# Mutations in a nanobody designed against a DUF4325 protein

The target was a DUF4325 domain-containing protein from Betaproteobacteria.

Target sequence: MTTVMLAERAVGGRLLGSRPSAHAIRDLIEATLQAGDQVVLDFAGTDVTQSFIDELVGVLVLERGEDVLQSLVFRNCSPDTQTILHFVVSDRLDQLSQSRPVH

Starting nanobody, numbered sequentially along the chain: QVQLVESGGGVVQAGGSLRLSCAASGSISDNVMMAWYRQAPGNVRRLVAAIIVKNGRKNYEDSVRGRFTISRDNAENTVSLQMNSLKPEDTAIYYCNVIILFIGGLKYSSSWGQGTQVTVSS

Here is the predicted structure of the unmutated complex.
């Protein structure tokens, strides 16, 4: 299990709002999942934008399917971060269901 | 099981306003997010606005932020979407949905009403 401390990558130690920084973290996540490990995303002390969360997690859901969520652990999320996570993930899961027939 | 009924759609000129309403029948726990989705012709359905029932926190897609306001009526199991400064690109069928919140994951809700048409003419 690999833990990513997101505050270490935040602007001014707090803001996570950049798609390039999200992409870099997503590359680390993908490498860790390839190795068969789970990933812990620790949001302590951070503020996030919707675009950051979509690039970090939303794209993972679209590319790997809903099962990727079983390999991710979200820790220390503020109420605002939880709201954004639910928003982005719900939107992307719905998008997947529209591209694949439901049995 | 929760049944959802949308209302309030119609035809309006660009710059105008509409208020959509969604009535939920059945029991809704505090552990849900109530949401509005929209589907424009030829496009996939996308999440537009959501509210966490327990704490009232809201989120919006970027294109509607500042123009749309989601709100909940405590007494009536009703969520509303106030849409101001409407643009032709807001033309879509608008759907209401309920999403169950989990620690570490989300459940996808597939329960959709028939939707309410919003048409914004220029």
């Amino acid at each position: 299990m690999t833990t990513v401390m997101l505050a270490e990558r935040a602007v001014g130690g707090r803001l996570l709002g950049s798609r390039p920084s999200a992409h870099a973290i997503r590359d680390l996540i993908e490498a860790t999942l390839q190795a068969g490990d789970q990933v812990v995303l620790d949001f302590a002390g951070t503020d996030v934008t919707q675009s950051f969360i979509d690039e970090l997690v939303g794209v993972l859901v679209l590319e790997r399917g809903e099962d990727v969520l079983q390999s991710l652990v979200f820790r220390n999320c503020s109420p605002d971060t939880q709201t954004i996570l639910h928003f982005v993930v719900s939107d992307r899961l719905d998008q997947l269901s529209q591209s694949r027939p439901v049995h | 099981q929760v049944q959802l009924v949308e209302s309030g759609g119609g035809v309006v000129q660009a710059g105008g306003s509409l208020r959509l309403s969604c009535a939920a029948s059945g029991s809704i726990s505090d552990n849900v997010m109530m949401a509005w989705y929209r589907q424009a012709p030829g496009n996939v359905r996308r999440l537009v606005a959501a509210i966490i029932v327990k704490n009232g926190r809201k989120n919006y897609e970027d294109s509607v932020r500042g123009r749309f306001t989601i709100s909940r009526d405590n007494a009536e199991n009703t969520v509303s979407l106030q849409m101001n400064s409407l643009k032709p690109e807001d033309t879509a069928i608008y759907y209401c949905n309920v999403i169950i919140l989990f620690i570490g994951g989300l459940k996808y809700s597939s329960s959709w009403g028939q939707g309410t048409q919003v048409t914004v003419s220029s």

All structures and outcomes were computed predictions, and none was tested by experiment.

## K58S, F102K, L106R and Y108H

The first candidate combined K58S in CDR2 with F102K, L106R and Y108H in CDR3, and was expected to be a weaker binder than the starting design, which remained the template. Binder Leu106 and Tyr108 had rested against target Val89 and Leu93, respectively, while binder Lys58 and Phe102 only grazed target Thr83 and His86. Polar or charged replacements may have suited that hydrophobic stretch of helix poorly, but the candidate could not be placed reliably, so its contacts were unknown.

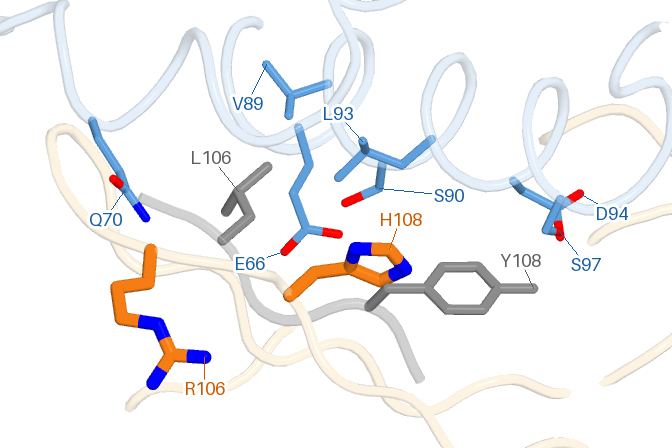
Y108H and L106R near target Val89, Ser90, Leu93 and Asp94, with old side chains in gray, new ones in orange and target residues in blue. These views use one predicted model apiece and draw its polar contacts as dashes; the description keeps to bonds found in a majority of the models.

## I52Q

With I52Q alone, in CDR2, the modelled interface deteriorated. The template's Ile52 lay against target Thr83, whereas the glutamine variant had no dependable binding position. A flexible, polar amide was perhaps a poor substitute for a compact hydrocarbon beside the threonine.

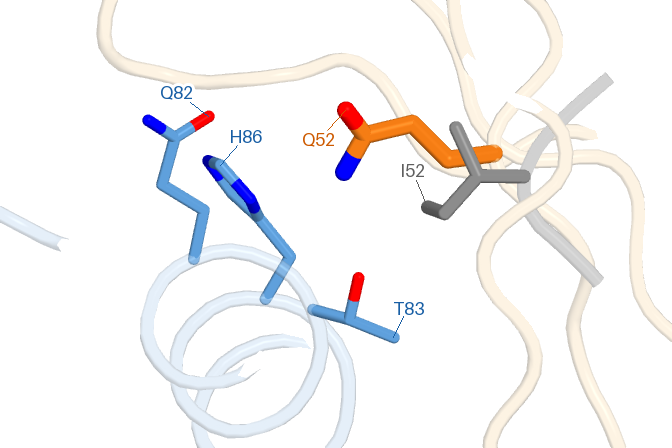
I52Q beside target Gln82, Thr83 and His86.

## M33W

The CDR1 mutation M33W gave a weaker predicted binder. Binder Met33 had packed against target His86, and the indole's contacts could not be established. Tryptophan is much larger and stiffer than methionine, so crowding against the helix was a plausible cause.

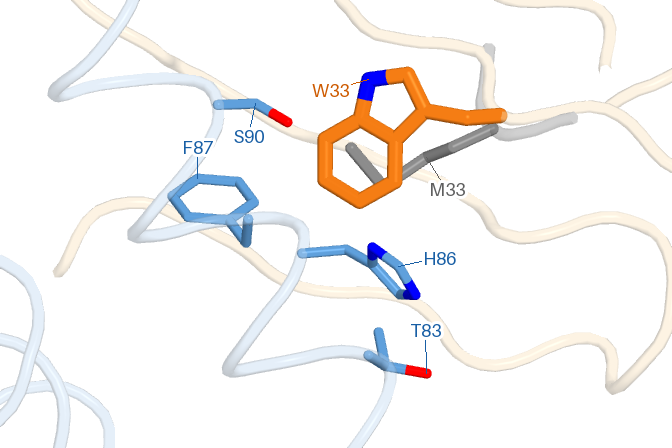
M33W, superimposed on the template's pose, with target Thr83, His86, Phe87 and Ser90.

## L101D

Introducing L101D into CDR3 made the modelled interface worse. Binder Leu101 was another packing partner of target His86, and no trustworthy arrangement emerged once it was replaced. Although aspartate can pair with histidine, the result suggested that nonpolar surface served better here than a carboxylate, which is costly to remove from water.

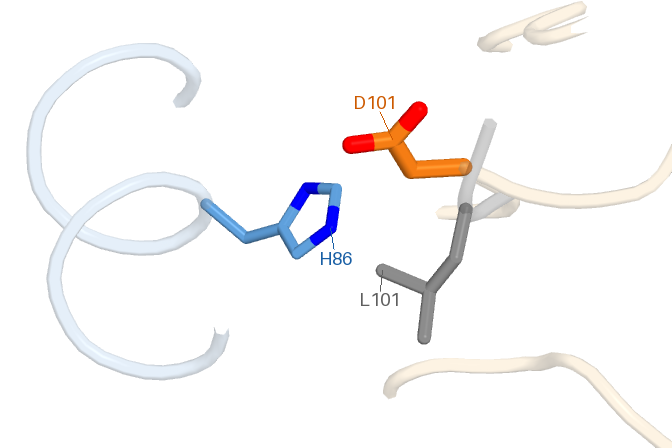
L101D, overlaid on the template's pose, next to target His86.

## L106E and Y108F

A candidate carrying L106E and Y108F was expected to bind more weakly. It put a charge where binder Leu106 had met target Val89 and removed the hydroxyl from the ring that contacted target Leu93. Its placement was uncertain, and the effects of the two mutations could not be separated.

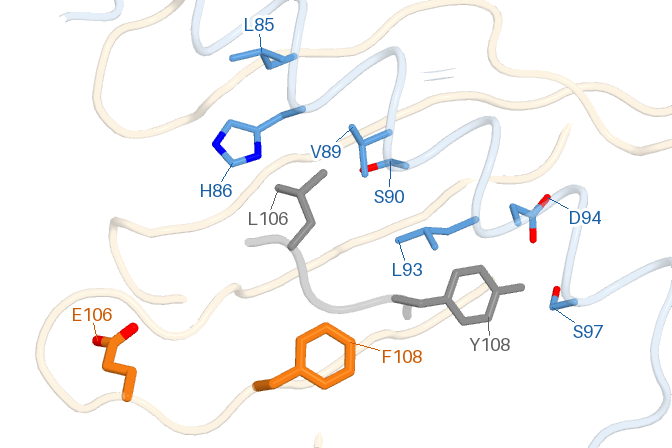
Y108F and L106E, set on the template's pose, near target Val89, Ser90, Leu93 and Asp94.

## N55K, L101T, G104L and Y108W

The modelled interface deteriorated when N55K, L101T, G104L and Y108W were made together. In the template, Asn55 had brushed target Pro79, and Gly104 had brushed target Leu69 and Phe74. Firmer packing came from binder Leu101 and Tyr108, against target His86 and Leu93. Shortening the leucine or stiffening CDR3 by removing its glycine could have been harmful, but no reliable complex was available to tell.

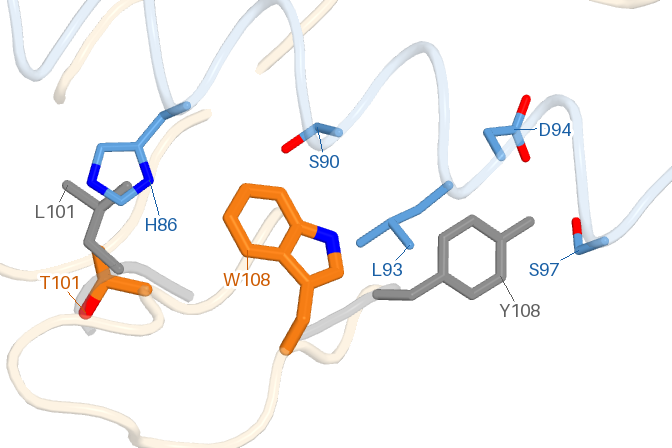
Y108W and L101T, superimposed on the template's pose, with target His86, Ser90, Leu93 and Asp94.

## M33P, I52V, R57I and Y108F

Weaker binding was predicted for the combination of M33P, I52V, R57I and Y108F. These altered the binder's partners for target His86, Thr83, Pro79 and Leu93, respectively, and removed the charge with which binder Arg57 formed a salt bridge to target Asp80. Proline might also have distorted CDR1, although the new contacts were unresolved and no single mutation could be blamed.

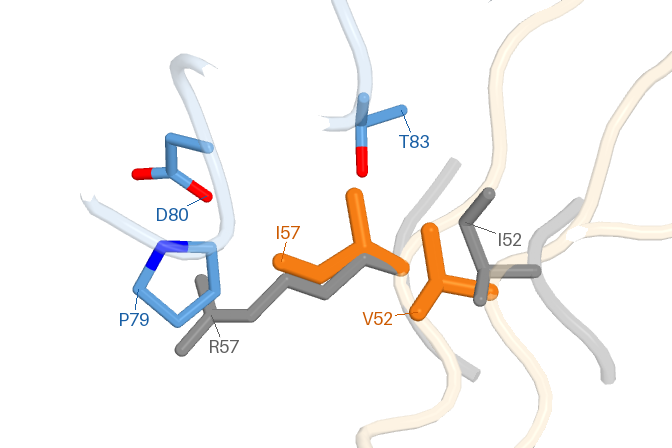
R57I and I52V beside target Pro79, Asp80 and Thr83.

## I52L

The single mutation I52L worsened the modelled interface, leaving the starting design as the template. Where binder Ile52 had contacted target Thr83, the leucine variant could not be positioned with confidence. Leucine keeps the size and hydrophobicity of isoleucine but branches farther from the backbone. Taken with I52Q, this suggested that shape mattered at this site and that hydrophobicity alone was insufficient.

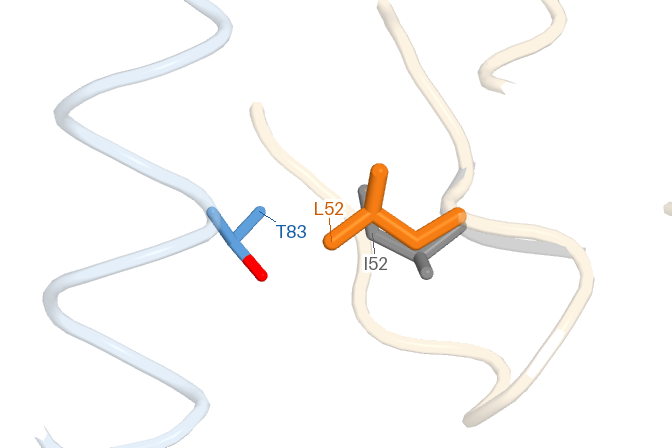
I52L, overlaid on the template's pose, next to target Thr83.

## I103L and Y108R

With I103L and Y108R in CDR3, the candidate was expected to be a much stronger binder, and it became the template. Binder Ile103 had made no lasting contact, but Leu103 settled against target Phe74, Gln82 and His86, spanning a strand and the helix. Binder Arg108 preserved the tyrosine's packing with target Leu93, as arginine's long aliphatic stem allows, and framework Val44 gained contact with target Gln98. The different branching of leucine may have let CDR3 fit more closely, though neither mutation was tested alone.

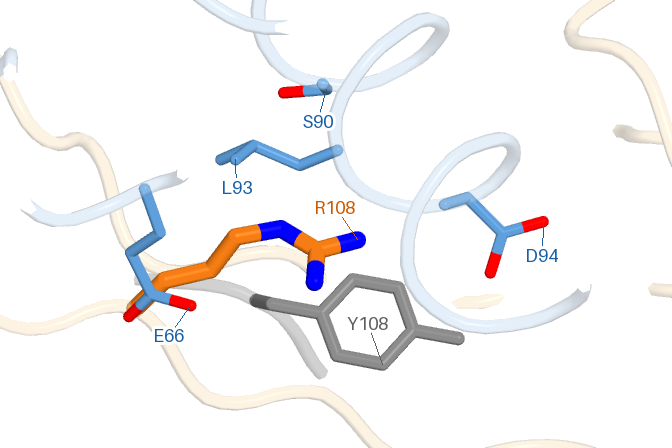
Y108R near target Glu66, Ser90, Leu93 and Asp94, with the old binder laid onto the new pose.

## N55E and F102Y

Adding N55E and F102Y to the new template caused the modelled interface to deteriorate sharply. Binder Phe102 had by now become packed against target Leu85, His86 and Val89, while binder Asn55 still only skimmed target Pro79. The candidate lacked a well-defined binding mode. A hydroxyl in a largely nonpolar site was one possible cause, and a negative charge in the vicinity of target Asp80 was another.

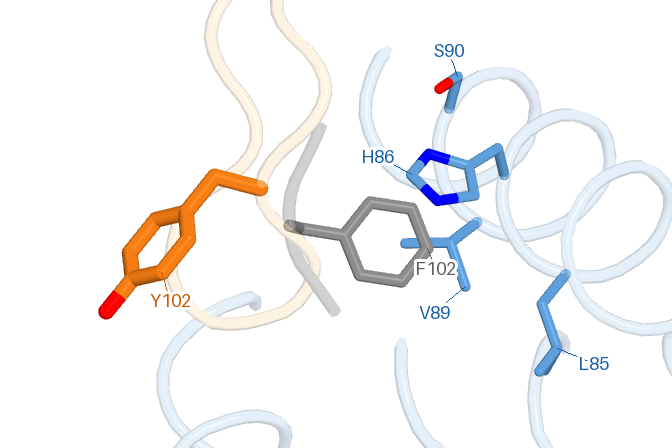
F102Y among target Leu85, His86, Val89 and Ser90.

## M33L, I52L, R57H and F102I

Together, M33L, I52L, R57H and F102I produced a far weaker predicted binder. The template's Met33, Ile52 and Phe102 had covered the target helix from Thr83 to Val89, and its Arg57 had lain across target Pro79 and Thr83 while pairing with Asp80. No new contacts could be assigned. I52L had already been unfavorable alone, and the other changes of shape may have compounded it.

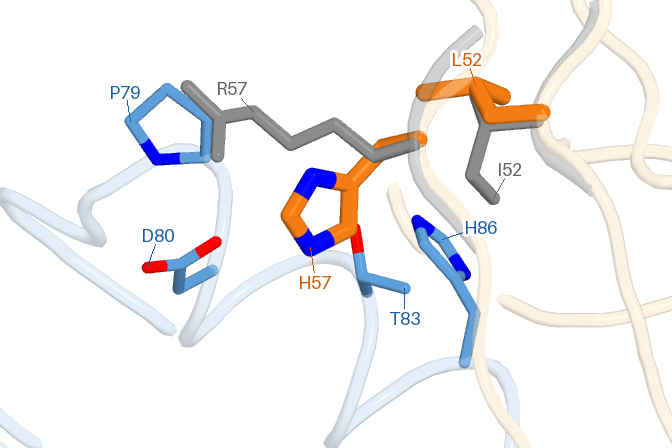
R57H and I52L, set on the template's pose, with target Pro79, Asp80, Thr83 and His86.

## K54E and R57S

The CDR2 pair K54E and R57S left the modelled interface much worse. Binder Lys54 had no persistent partner, whereas binder Arg57 had supplied packing and the salt bridge to target Asp80. Exchanging two positive charges for a negative one may have disfavored the loop's approach to that aspartate, but the candidate's position was too uncertain to confirm this.

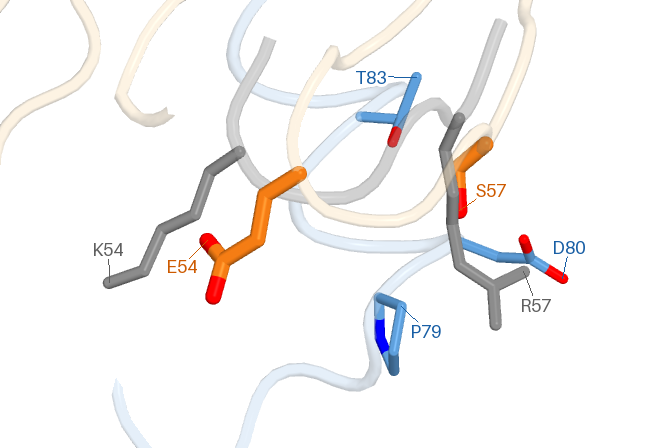
R57S and K54E with target Pro79, Asp80 and Thr83.

## N55Y

N55Y, in CDR2, improved the modelled interface and was carried into the template. Whereas binder Asn55 had scarcely reached target Pro79, Tyr55 packed against both Pro79 and Gln82 and formed a hydrogen bond to the latter. Tyrosine probably suited this end of the helix because it offered a flat ring to the proline and a polar group to the glutamine.

Elsewhere, binder Met33 and Leu103 gained packing with target Phe87 and Leu85, respectively, and framework Tyr37 gained a hydrogen bond to target Asp94. Framework Arg45 lost its salt bridge to that aspartate and its packing with target Gln98.

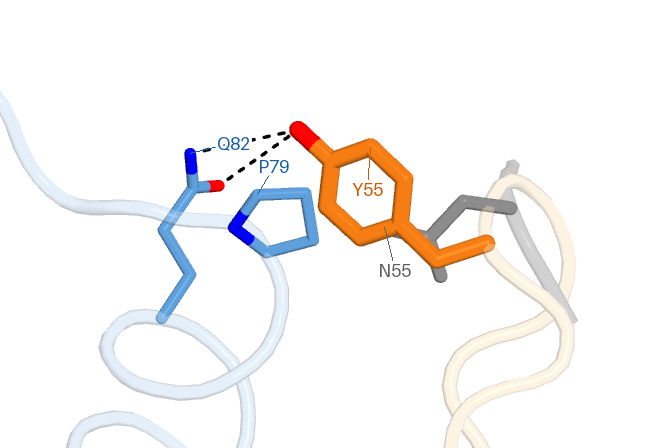
N55Y beside target Pro79 and Gln82.

## I52L, Y55N, I100Y and F102L

The candidate with I52L, Y55N, I100Y and F102L was expected to bind far more weakly. It removed the tyrosine that engaged target Pro79 and Gln82 and reshaped the side chain lying against target Thr83 and His86. Binder Ile100 and Phe102 had little or no contact in this template. No credible complex emerged, but the earlier single mutations made Y55N and I52L reasonable suspects.

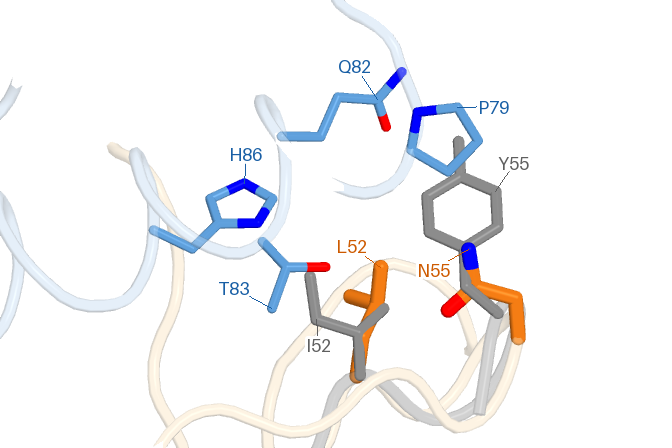
Y55N and I52L near target Pro79, Gln82, Thr83 and His86.

## Y55F, R57Y, L103G and R108I

A large deterioration of the modelled interface followed from Y55F, R57Y, L103G and R108I. In the template, Tyr55 was hydrogen-bonded to target Gln82, Arg57 and Arg108 formed salt bridges to target Asp80 and Asp94, and Leu103 nestled among target Phe74, Leu85, His86 and Val89. The mutations removed a hydroxyl, two charges and an entire hydrophobic side chain at once. With the new geometry undetermined, the loss could not be apportioned.

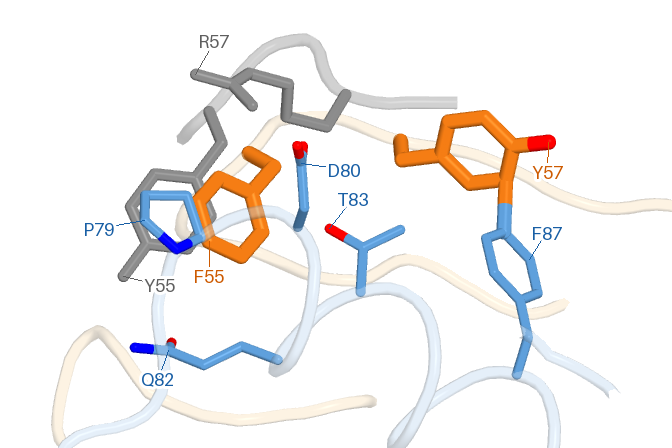
Y55F and R57Y with target Pro79, Asp80, Gln82, Thr83 and Phe87.

## R57T, I100R, G104N and L106Y

Combining R57T, I100R, G104N and L106Y gave a stronger predicted binder, which replaced the template. Binder Thr57 gave up the salt bridge to target Asp80, but packed against Pro79 and Asp80 and formed a hydrogen bond to target Thr83. Binder Gly104 had made a backbone hydrogen bond to target Gln70; Asn104 instead lay against target Phe74 and hydrogen-bonded to its backbone. Binder position 100 had no stable contact before or after, and Tyr106 lost the leucine's packing with target Ser90, Leu93 and Asp94.

Framework Arg45 recovered its salt bridge to target Asp94, and binder Ile52 and Phe102 gained contacts with target Gln82 and Leu69. Binder Tyr37 lost its hydrogen bond to Asp94, and binder Val44 and Leu103 lost packing with target Gln98 and Val89. The new hydrogen bonds from short polar side chains may have helped outweigh these losses, although no mutation was isolated.

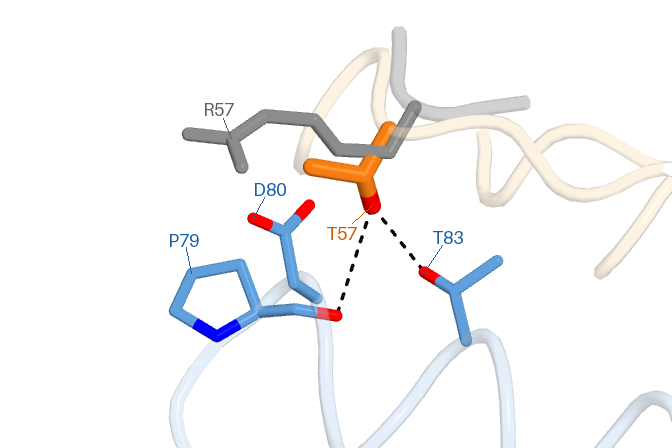
R57T beside target Pro79, Asp80 and Thr83.

## What the predictions favored

The best design carried N55Y, R57T, I100R, I103L, G104N, L106Y and Y108R. Its interface was modelled with confidence, and it was expected to be a far stronger binder than the starting nanobody.

Final sequence: QVQLVESGGGVVQAGGSLRLSCAASGSISDNVMMAWYRQAPGNVRRLVAAIIVKYGTKNYEDSVRGRFTISRDNAENTVSLQMNSLKPEDTAIYYCNVIRLFLNGYKRSSSWGQGTQVTVSS

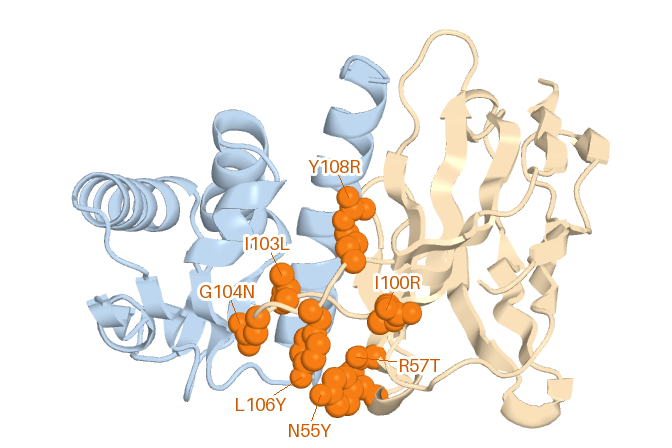
The whole final complex, with the target in pale blue, the binder in pale orange and side chains that differ from the start as orange spheres.

The predictions favored closely fitted nonpolar side chains around target His86, supplied by binder Met33, Leu101, Phe102 and Leu103, with Leu103 and the polar Asn104 reaching the strand at target Phe74. In CDR2, they favored isoleucine at 52 against target Thr83 and tyrosine at 55 against target Pro79 and Gln82, both supported by single mutations. Position 57 accommodated a hydrogen-bonding threonine, so its salt bridge was dispensable in that setting. Arginine at 108 combined packing against target Leu93 with a salt bridge to target Glu66.

The remaining contacts came from binder residues that were never varied: Leu47, Ala50 and Asn59 around target Phe87; Tyr37, Arg45 and Trp112 around target Asp94; and Asn59 and Arg65 at target Gln50.

The predictions argued most directly against tryptophan at binder position 33, glutamine or leucine at 52, and aspartate at 101. Making CDR2 more acidic, replacing Phe102 and removing the side chain of Leu103 were also disfavored, though only in combination with other mutations.